Refining a minibinder against a fungal EF-hand protein

A tyrosine sits in a short loop between helices on the target, an EF-hand domain-containing protein from the fungal family Gigasporaceae (the sequence may be a single domain of it). Around it lie greasy side chains mixed with polar and charged ones.

Target sequence: MASKLSNEELKKIFNTFDNNGNGKLSYSEIESTVLRTYPEFSSRKKVIMRAYKQADGSKNGYIEIGEFGIFLDSLNHFYELYEIFQKIDKDHDGRINFDDFKKGRKVLKLIDLSEAELKAEFDKIDMNHGGLILFDEFCNYAIKRNIAAQVH

Starting minibinder, 68 residues: QSVSASIRAMMRRILRRNRKKLKGGAIIEFLLFPAKLEELIKSGKATEESVKKVERKLERKIREKRRQ

The predicted pose of the binder on its target:
């Protein structure tokens, strides 16, 4: 968790993102710095975008130092969720259908549920009732279930 | 630039050595590692031992078994 960083350490990381030195980070600065530091994120840009949106509480399109800890914690959290999402999404098409969901019940710790109970759970996540779970819907569900709470 | 490229190459080697997955907790350490190493260099305290110490901490976080 970023909460274990000193204010000094947090500021040091922030400064590596803040190329202009203007005390606020655009999405472009965030994305480029994450990818420069950790190139494996190139296949996980959805994680960066979601963490950015989670941390931008003012909705002004910038992340300031006061929001940066939330950004780092969110980045960490959604990375774990993306890895879980990919284990369930066998076809890697970015969507989880009900068959994928059933096969992934062990990873989701839903192994004790009947098929009818699993379908009810799936339908709660599939808010559009389109028959598919998107990554954002999965994240909302996983947060409610505290699936990635064991990250720390 | 050559320092940054050297740090990136080191990070890629660490990731390759610990294939399969990167735990979420290691992401923050990955973001800290370049800053920590640059600070050691700027302070004039970069030794082979101090750099290895920072590298060992990062590798331990990558291998940490709190979540699968």
């Amino acid at each position: 968790m970023a909460s274990k960083l000193s204010n000094e350490e947090l500021k040091k990381i922030f400064n590596t993102f803040d190329n202009n030195g203007n005390g606020k980070l655009s999405y472009s600065e965030i994305e480029s710095t994450v990818l420069r530091t950790y190139p494996e994120f190139s296949s996980r840009k959805k994680v960066i975008m979601r963490a950015y949106k989670q941390a931008d509480g003012s909705k002004n399109g910038y992340i300031e130092i006061g929001e940066f800890g939330i950004f780092l914690d969110s980045l960490n959290h959604f990375y774990e969720l993306y890895e879980i999402f990919q284990k369930i999404d066998k076809d890697h098409d970015g969507r989880i259908n009900f068959d994928d969901f059933k096969k992934g019940r062990k990873v989701l710790k839903l192994i004790d549920l009947s098929e009818a109970e699993l379908k009810a759970e799936f339908d709660k996540i599939d808010m559009n009732h389109g028959g598919l779970i998107l990554f954002d819907e999965f994240c909302n569900y996983a947060i409610k279930r505290n699936i990635a709470a064991q990250v720390h | 630039q050559s320092v940054s490229a050297s740090i990136r190459a080191m990070m890629r080697r660490i990731l390759r050595r610990n294939r399969k997955k990167l735990k979420g907790g290691a992401i923050i350490e990955f973001l800290l590692f370049p800053a920590k190493l640059e600070e050691l260099i700027k302070s004039g305290k970069a030794t082979e031992e101090s750099v290895k110490k920072v590298e060992r901490k990062l590798e331990r976080k990558i291998r940490e078994k709190r979540r699968q």

Every complex described here was modeled, and every binding outcome is a prediction drawn from those models, not a measurement. The starting design, which served as the first lead, could not be placed reliably on the target.

The first round introduced I27T + R67N, in the binder's second and third helices, where neither original residue had contacts that could be trusted. Predicted affinity was compromised. The variant also lacked a dependable pose, so no contact explained the decline, and the mutations were dropped.

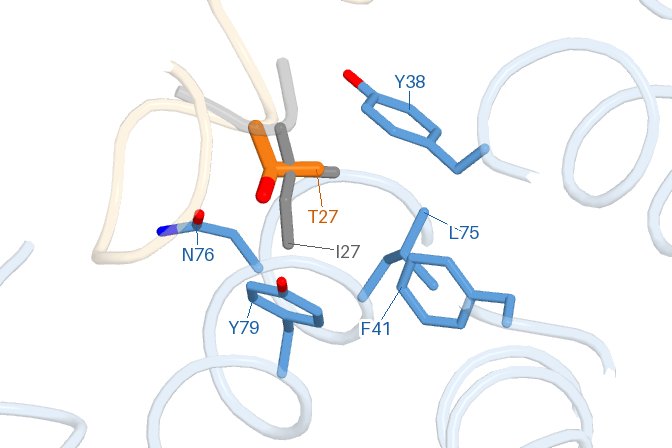
I27T near target Tyr38, Phe41 and Asn76, with the old side chain in gray, the new one in orange and target residues in blue. Dashes in these pictures mark polar contacts in a single prediction; a bond that most other predictions lack is treated as absent in the text.

Next, G24P + E49A changed a loop glycine and a third-helix glutamate in the still unplaced binder. The variant's predicted affinity came out ahead, and it became the current lead. Pro24 rested against target Tyr79 and Glu80, while Ala49 made no lasting contact. Proline may have stiffened the loop while offering a nonpolar ring to the tyrosine, though the mutations were not tested separately.

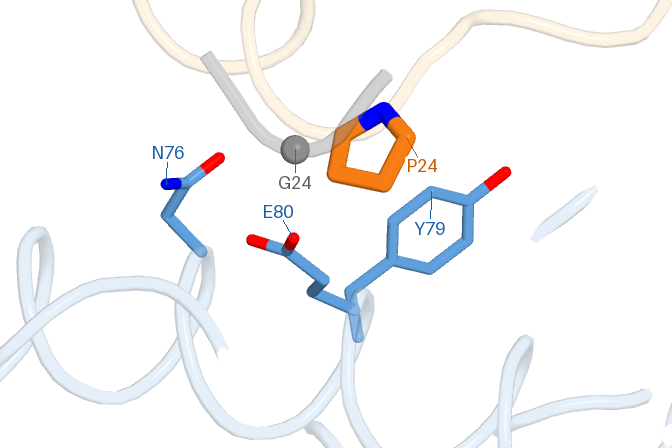
G24P beside target Asn76, Tyr79 and Glu80.

P34A replaced a second-helix proline that had no consistent contact with the target. The prediction was a better binder, and the mutation was kept. Ala34 only grazed target Thr37, and binder Lys21 lost a salt bridge to target Glu83. The benefit more likely arose within the binder, since proline interrupts a helix's backbone hydrogen bonds and alanine supports them.

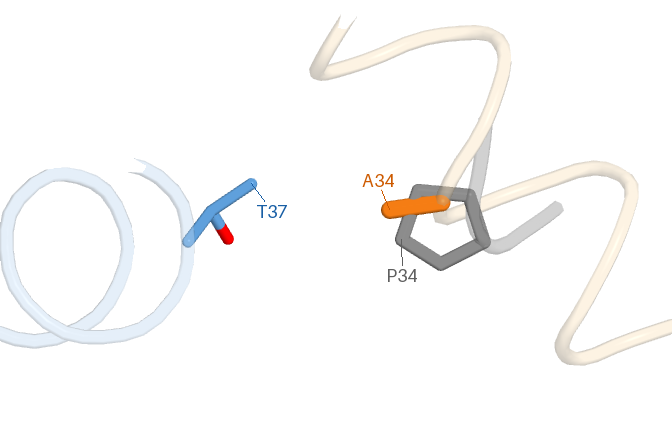
P34A beside target Thr37.

L32W enlarged a second-helix leucine that lay against target Glu9 and Ile13. The computed outcome was no real change in binding, so Leu32 stayed. Tryptophan kept Glu9 but lost Ile13, and contacts came and went elsewhere, perhaps canceling out.

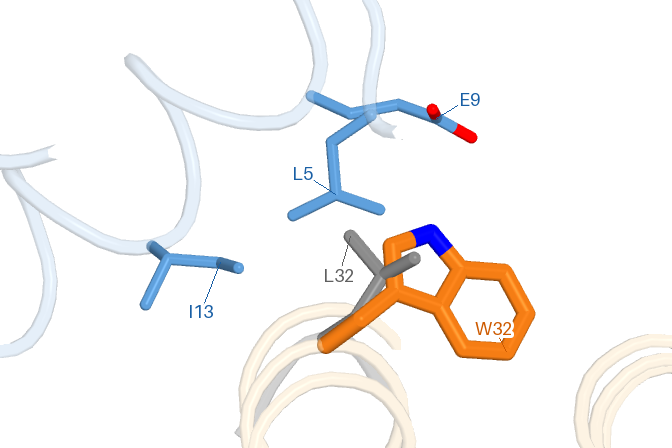
L32W with target Leu5, Glu9 and Ile13.

In the first helix, M11A shortened a methionine that merely brushed target Thr37. Predicted affinity was conserved, and the lead was unchanged. Ala11 had no regular partner on the target, suggesting that the methionine had contributed little.

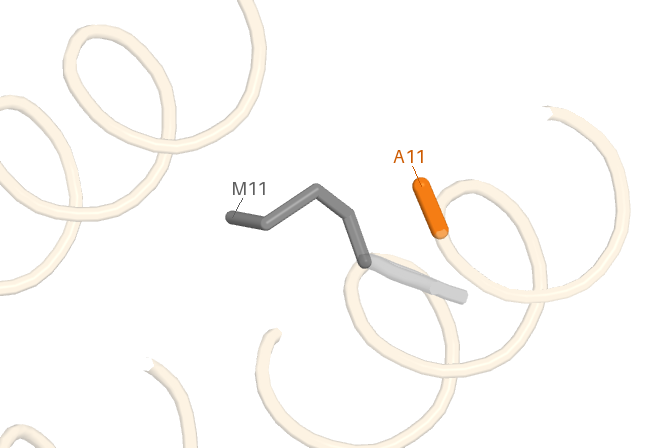
M11A, with the old binder laid onto the new pose and no target residue close enough to draw.

K36H removed a second-helix lysine that formed a salt bridge with target Glu9. Set against the current lead, the variant came out even in the models and was not adopted. His36 made only glancing contact with target Lys12. The bridge appeared dispensable, as ion pairs exposed to water often are.

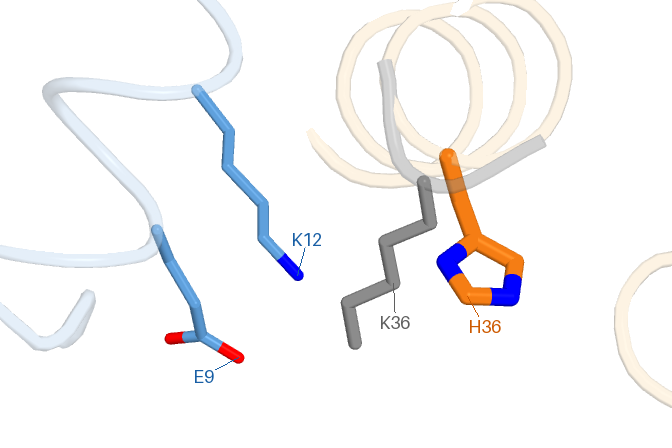
K36H near target Glu9 and Lys12.

F30R + L32I altered Phe30, which leaned on target Tyr38, and Leu32, which covered target Glu9 and Ile13. The models indicated a worse binder, and the pair was rejected. The pose was no longer reliable. A charge in place of an aromatic ring may have spoiled the packing, or isoleucine's branch near the backbone may have suited the helix poorly.

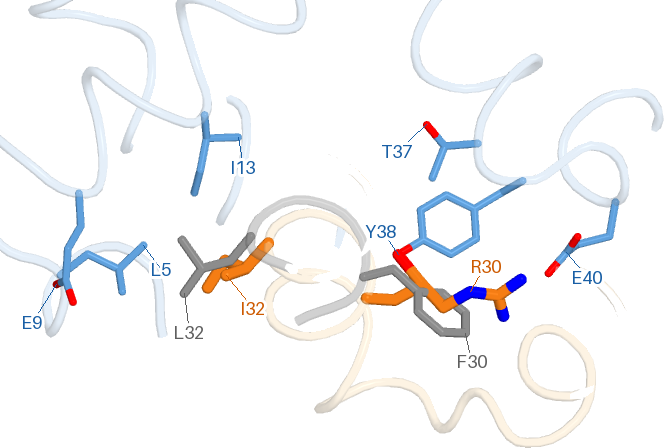
F30R + L32I with target Glu9, Ile13, Thr37 and Tyr38.

A26E + E38Q changed the binder's loop residue Ala26, which had no stable contact, and its second-helix Glu38, which skimmed target Thr16. The predicted outcome was a gain in binding, giving a new lead. Gln38 settled against Thr16, Glu26 lightly touched target Asn76, and binder Arg19 moved onto target Tyr38 and Pro39. A neutral amide may be easier than a charge to tuck against threonine, but either mutation could have been responsible.

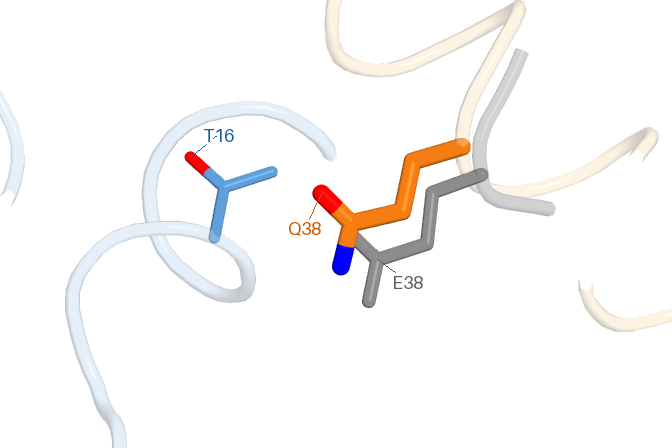
E38Q beside target Thr16.

F30Y added a hydroxyl to the binder ring that now lay across target Thr37 and Tyr38. Predicted affinity improved, and Tyr30 was carried forward. It touched the same residues, so the contacts did not explain the gain. Possibly the hydroxyl suited a partly exposed edge while the ring preserved the packing.

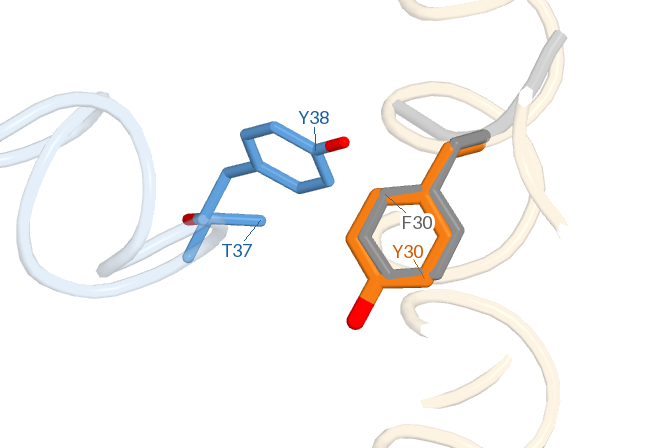
F30Y against target Thr37 and Tyr38.

R19H + L22K came next. The binder's first-helix Arg19 lay along target Tyr38 and Pro39 and formed a salt bridge with Glu40, while its loop residue Leu22 also met Tyr38. In predicted affinity the variant came out far behind, and it was discarded. His19 hydrogen-bonded to Glu40 but left Tyr38 and Pro39. Lys22 stayed on Tyr38 and hydrogen-bonded to the backbone of target Thr37, which binder Tyr30 no longer touched. The new bonds apparently could not replace the lost ion pair and packing.

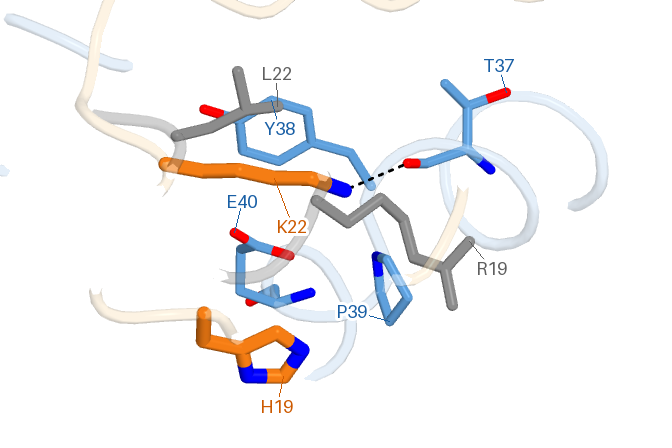
R19H + L22K near target Thr37, Tyr38, Pro39 and Glu40, with the old binder laid onto the new pose.

I27A + I28Y + L31V changed three greasy residues of the second helix. Ile27 contacted target Tyr38, Phe41 and Asn76, Ile28 met target Leu5, Leu72 and Asn76, and Leu31 touched target Ile13 and Thr37. The prediction was a much worse binder, with no credible pose, and the lead stood. Shrinking two side chains while enlarging another probably destroyed the fit of the hydrophobic center, although no single mutation could be blamed.

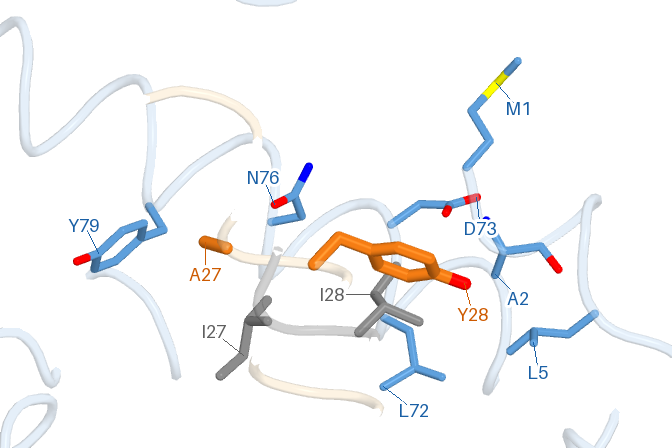
I27A + I28Y with target Leu5, Leu72, Asn76 and Tyr79.

R19I + L31M + L32H replaced the arginine bridging to target Glu40, the leucine on target Ile13 and Thr37, and the leucine on target Glu9 and Ile13. The modeled outcome was a loss of binding, so none was kept. Met31 reached further, to target Phe17, Tyr38 and Leu75, and His32 retained the old partners. Ile19 lay against target Thr37 and Tyr38 but could form no salt bridge. That loss, or a polar histidine beside Ile13, may have outweighed methionine's extra reach.

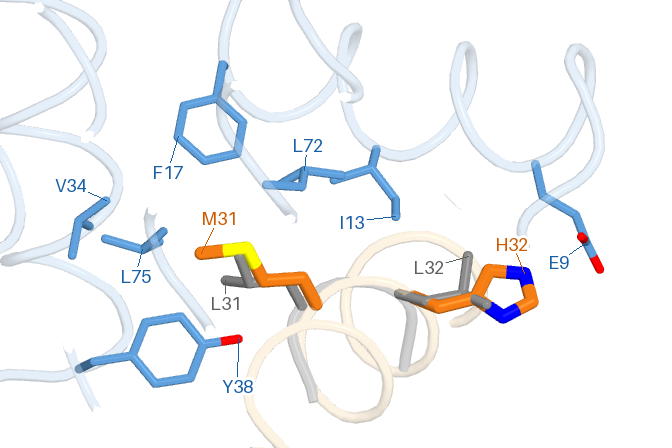
L31M + L32H among target Glu9, Ile13, Phe17, Tyr38 and Leu75.

I28L + E39N altered Ile28, seated on target Leu5, Leu72 and Asn76, and second-helix Glu39, which was paired with target Lys12. Predicted affinity was compromised, and the variant was set aside. Leu28 shifted from Leu5 toward target Met1 and Ala2, while neutral Asn39 scarcely reached Lys12. The altered shape, the missing salt bridge or both could have been costly.

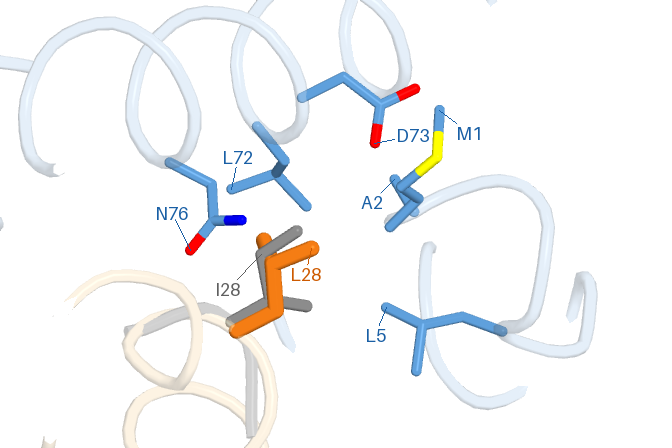
I28L with target Met1, Ala2, Leu5, Leu72 and Asn76.

E26A + L32M changed Glu26, which had a backbone hydrogen bond with target Asn76, and Leu32, still on target Glu9 and Ile13. The variant's computed affinity fell far behind the current lead, which was retained. Ala26 only brushed Asn76, Met32 kept leucine's partners, and binder Ile27 slipped off target Tyr38. The loop and helix may have shifted, but these modest changes hardly explained so large a drop.

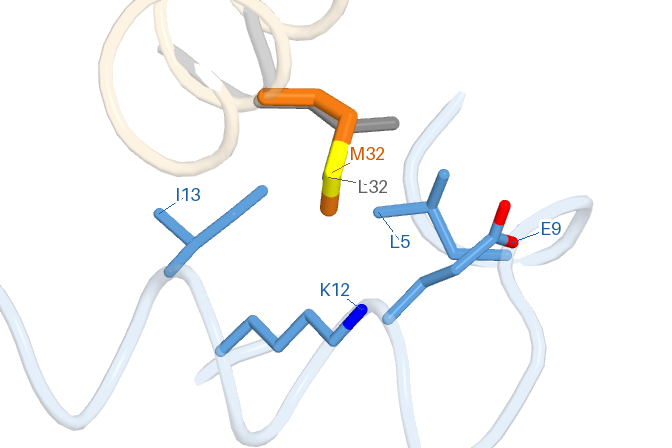
L32M with target Leu5, Glu9, Lys12 and Ile13.

S6A replaced a first-helix serine that did not engage the target. The models showed no change in binding, and Ser6 remained. Ala6 likewise made no lasting contact. Backbone hydrogen bonds from binder Glu26 and Ile27 to target Asn76 disappeared, hinting that they were not essential.

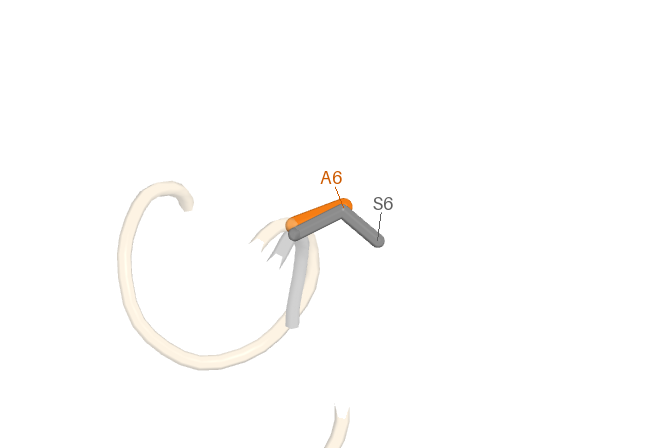
S6A, with no target residue near enough to draw.

R19F exchanged the arginine on target Tyr38, Pro39 and Glu40 for an aromatic ring. The predicted outcome was a loss of binding, and Arg19 was kept. Phe19 touched Tyr38 and Glu40, but without a salt bridge. This lone mutation agreed with the histidine and isoleucine variants in suggesting that the position needs a long, positive side chain, whose stem packs while its tip meets the glutamate.

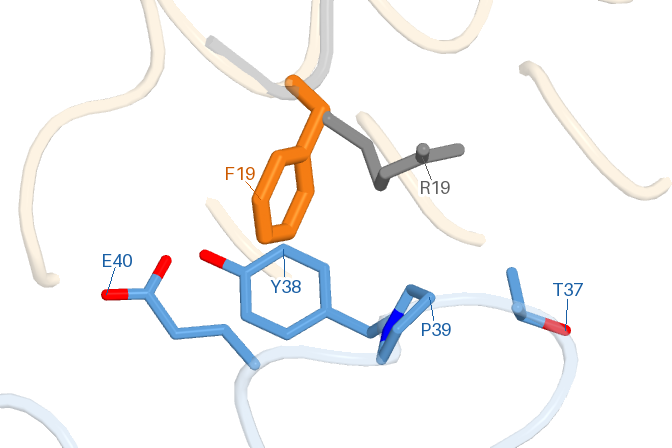
R19F beside target Tyr38, Pro39 and Glu40.

G25S + L37M + K61R touched three parts of the binder. Loop residue Gly25 had a backbone hydrogen bond with target Asn76, second-helix Leu37 had no steady partner, and third-helix Lys61 formed a salt bridge with target Glu9. Predicted affinity improved, making this the current lead. Ser25 rested on target Glu80, Met37 made no lasting contact, and Arg61 preserved the bridge, while the backbone bonds to Asn76 were lost. Serine's added contact or arginine's broader charged tip may have helped, but their effects were not separated.

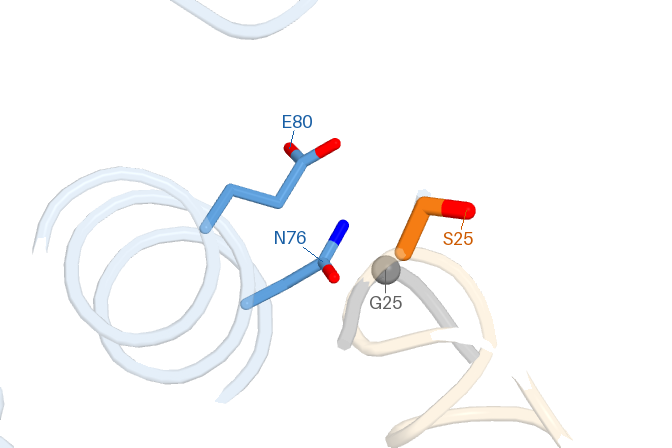
G25S near target Asn76 and Glu80.

L32F put a phenyl ring in place of the leucine on target Glu9 and Ile13. The prediction was a much worse binder, so Leu32 stayed. Phe32 added target Lys12 to its partners, but binder Leu31 lost target Ile13 and binder Ile28 lost target Met1. The ring may have displaced its neighbors. Bulk alone was not the explanation, because the larger tryptophan had been tolerated in an earlier lead.

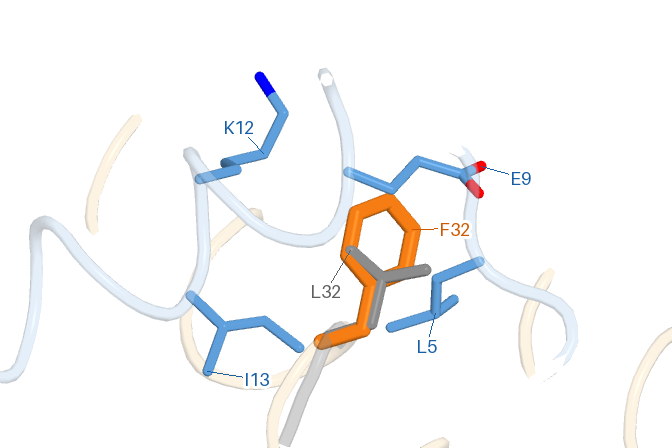
L32F with target Leu5, Glu9, Lys12 and Ile13.

K23R + K36E + R67A changed loop Lys23 and third-helix Arg67, neither in regular contact with the target, along with Lys36, now just grazing target Lys12. The computed outcome was no real change in binding, and the lead stood. Glu36 formed a salt bridge with Lys12, while Arg23 and Ala67 remained uninvolved. Binder Lys57 drew close to the same target lysine, and that repulsion may have offset the new bridge.

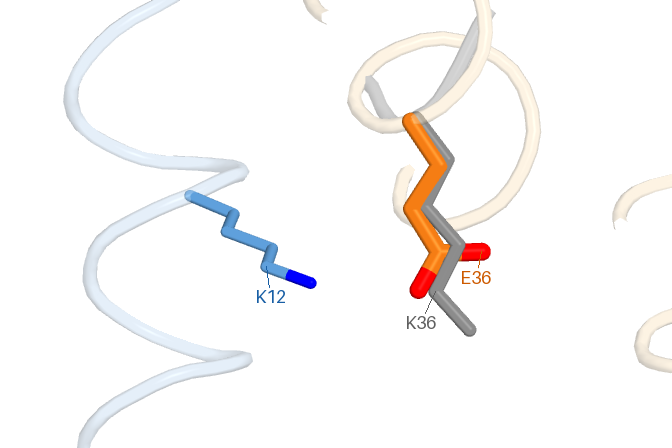
K36E beside target Lys12.

The best design overall carried G24P + G25S + A26E + F30Y + P34A + L37M + E38Q + E49A + K61R. It was predicted to bind far better than the start, with a confidently modeled interface.

Final sequence: QSVSASIRAMMRRILRRNRKKLKPSEIIEYLLFAAKMQELIKSGKATEASVKKVERKLERRIREKRRQ

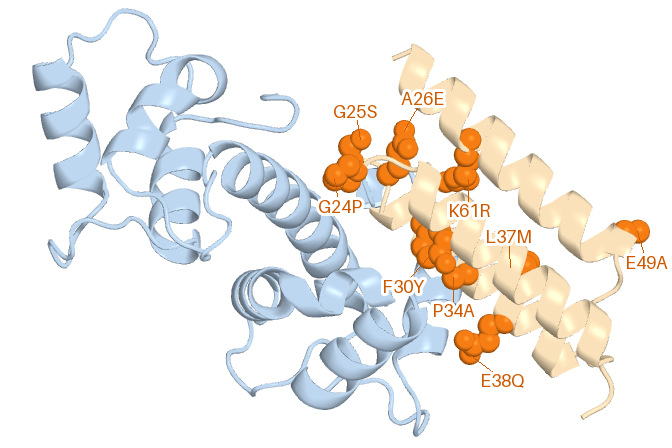
The final complex, with the target in pale blue, the binder in pale orange and side chains that differ from the start as orange spheres.

For this target, the predictions favor a well-fitted hydrophobic face on the binder's second helix. Ile27 nestles among target Tyr38, Phe41, Leu75, Asn76 and Tyr79, and Ile28 covers target Leu5, Leu72 and the chain's first residues. Binder Leu31, Leu32 and Ala35 surround target Ile13, and position 30 favors an aromatic ring, preferably tyrosine, over target Thr37 and Tyr38.

Around that face, the models favor Arg19 opposite target Glu40, Glu39 opposite target Lys12 and Arg61 opposite target Glu9, with the evidence clearest for Arg19. Binder Pro24 against target Tyr79, Ser25 against Glu80, Gln38 against Thr16 and the loop's Glu26 also belong to the preferred design, though each arrived with other mutations. Binder positions 6, 11 and 36 tolerated the substitutions tried.

The predictions argue against proline at binder position 34, phenylalanine at 32, losing the positive charge at 19 and reshaping several central hydrophobic residues at once. Extra contacts alone did not ensure better predicted binding, especially when they came at the expense of existing ones.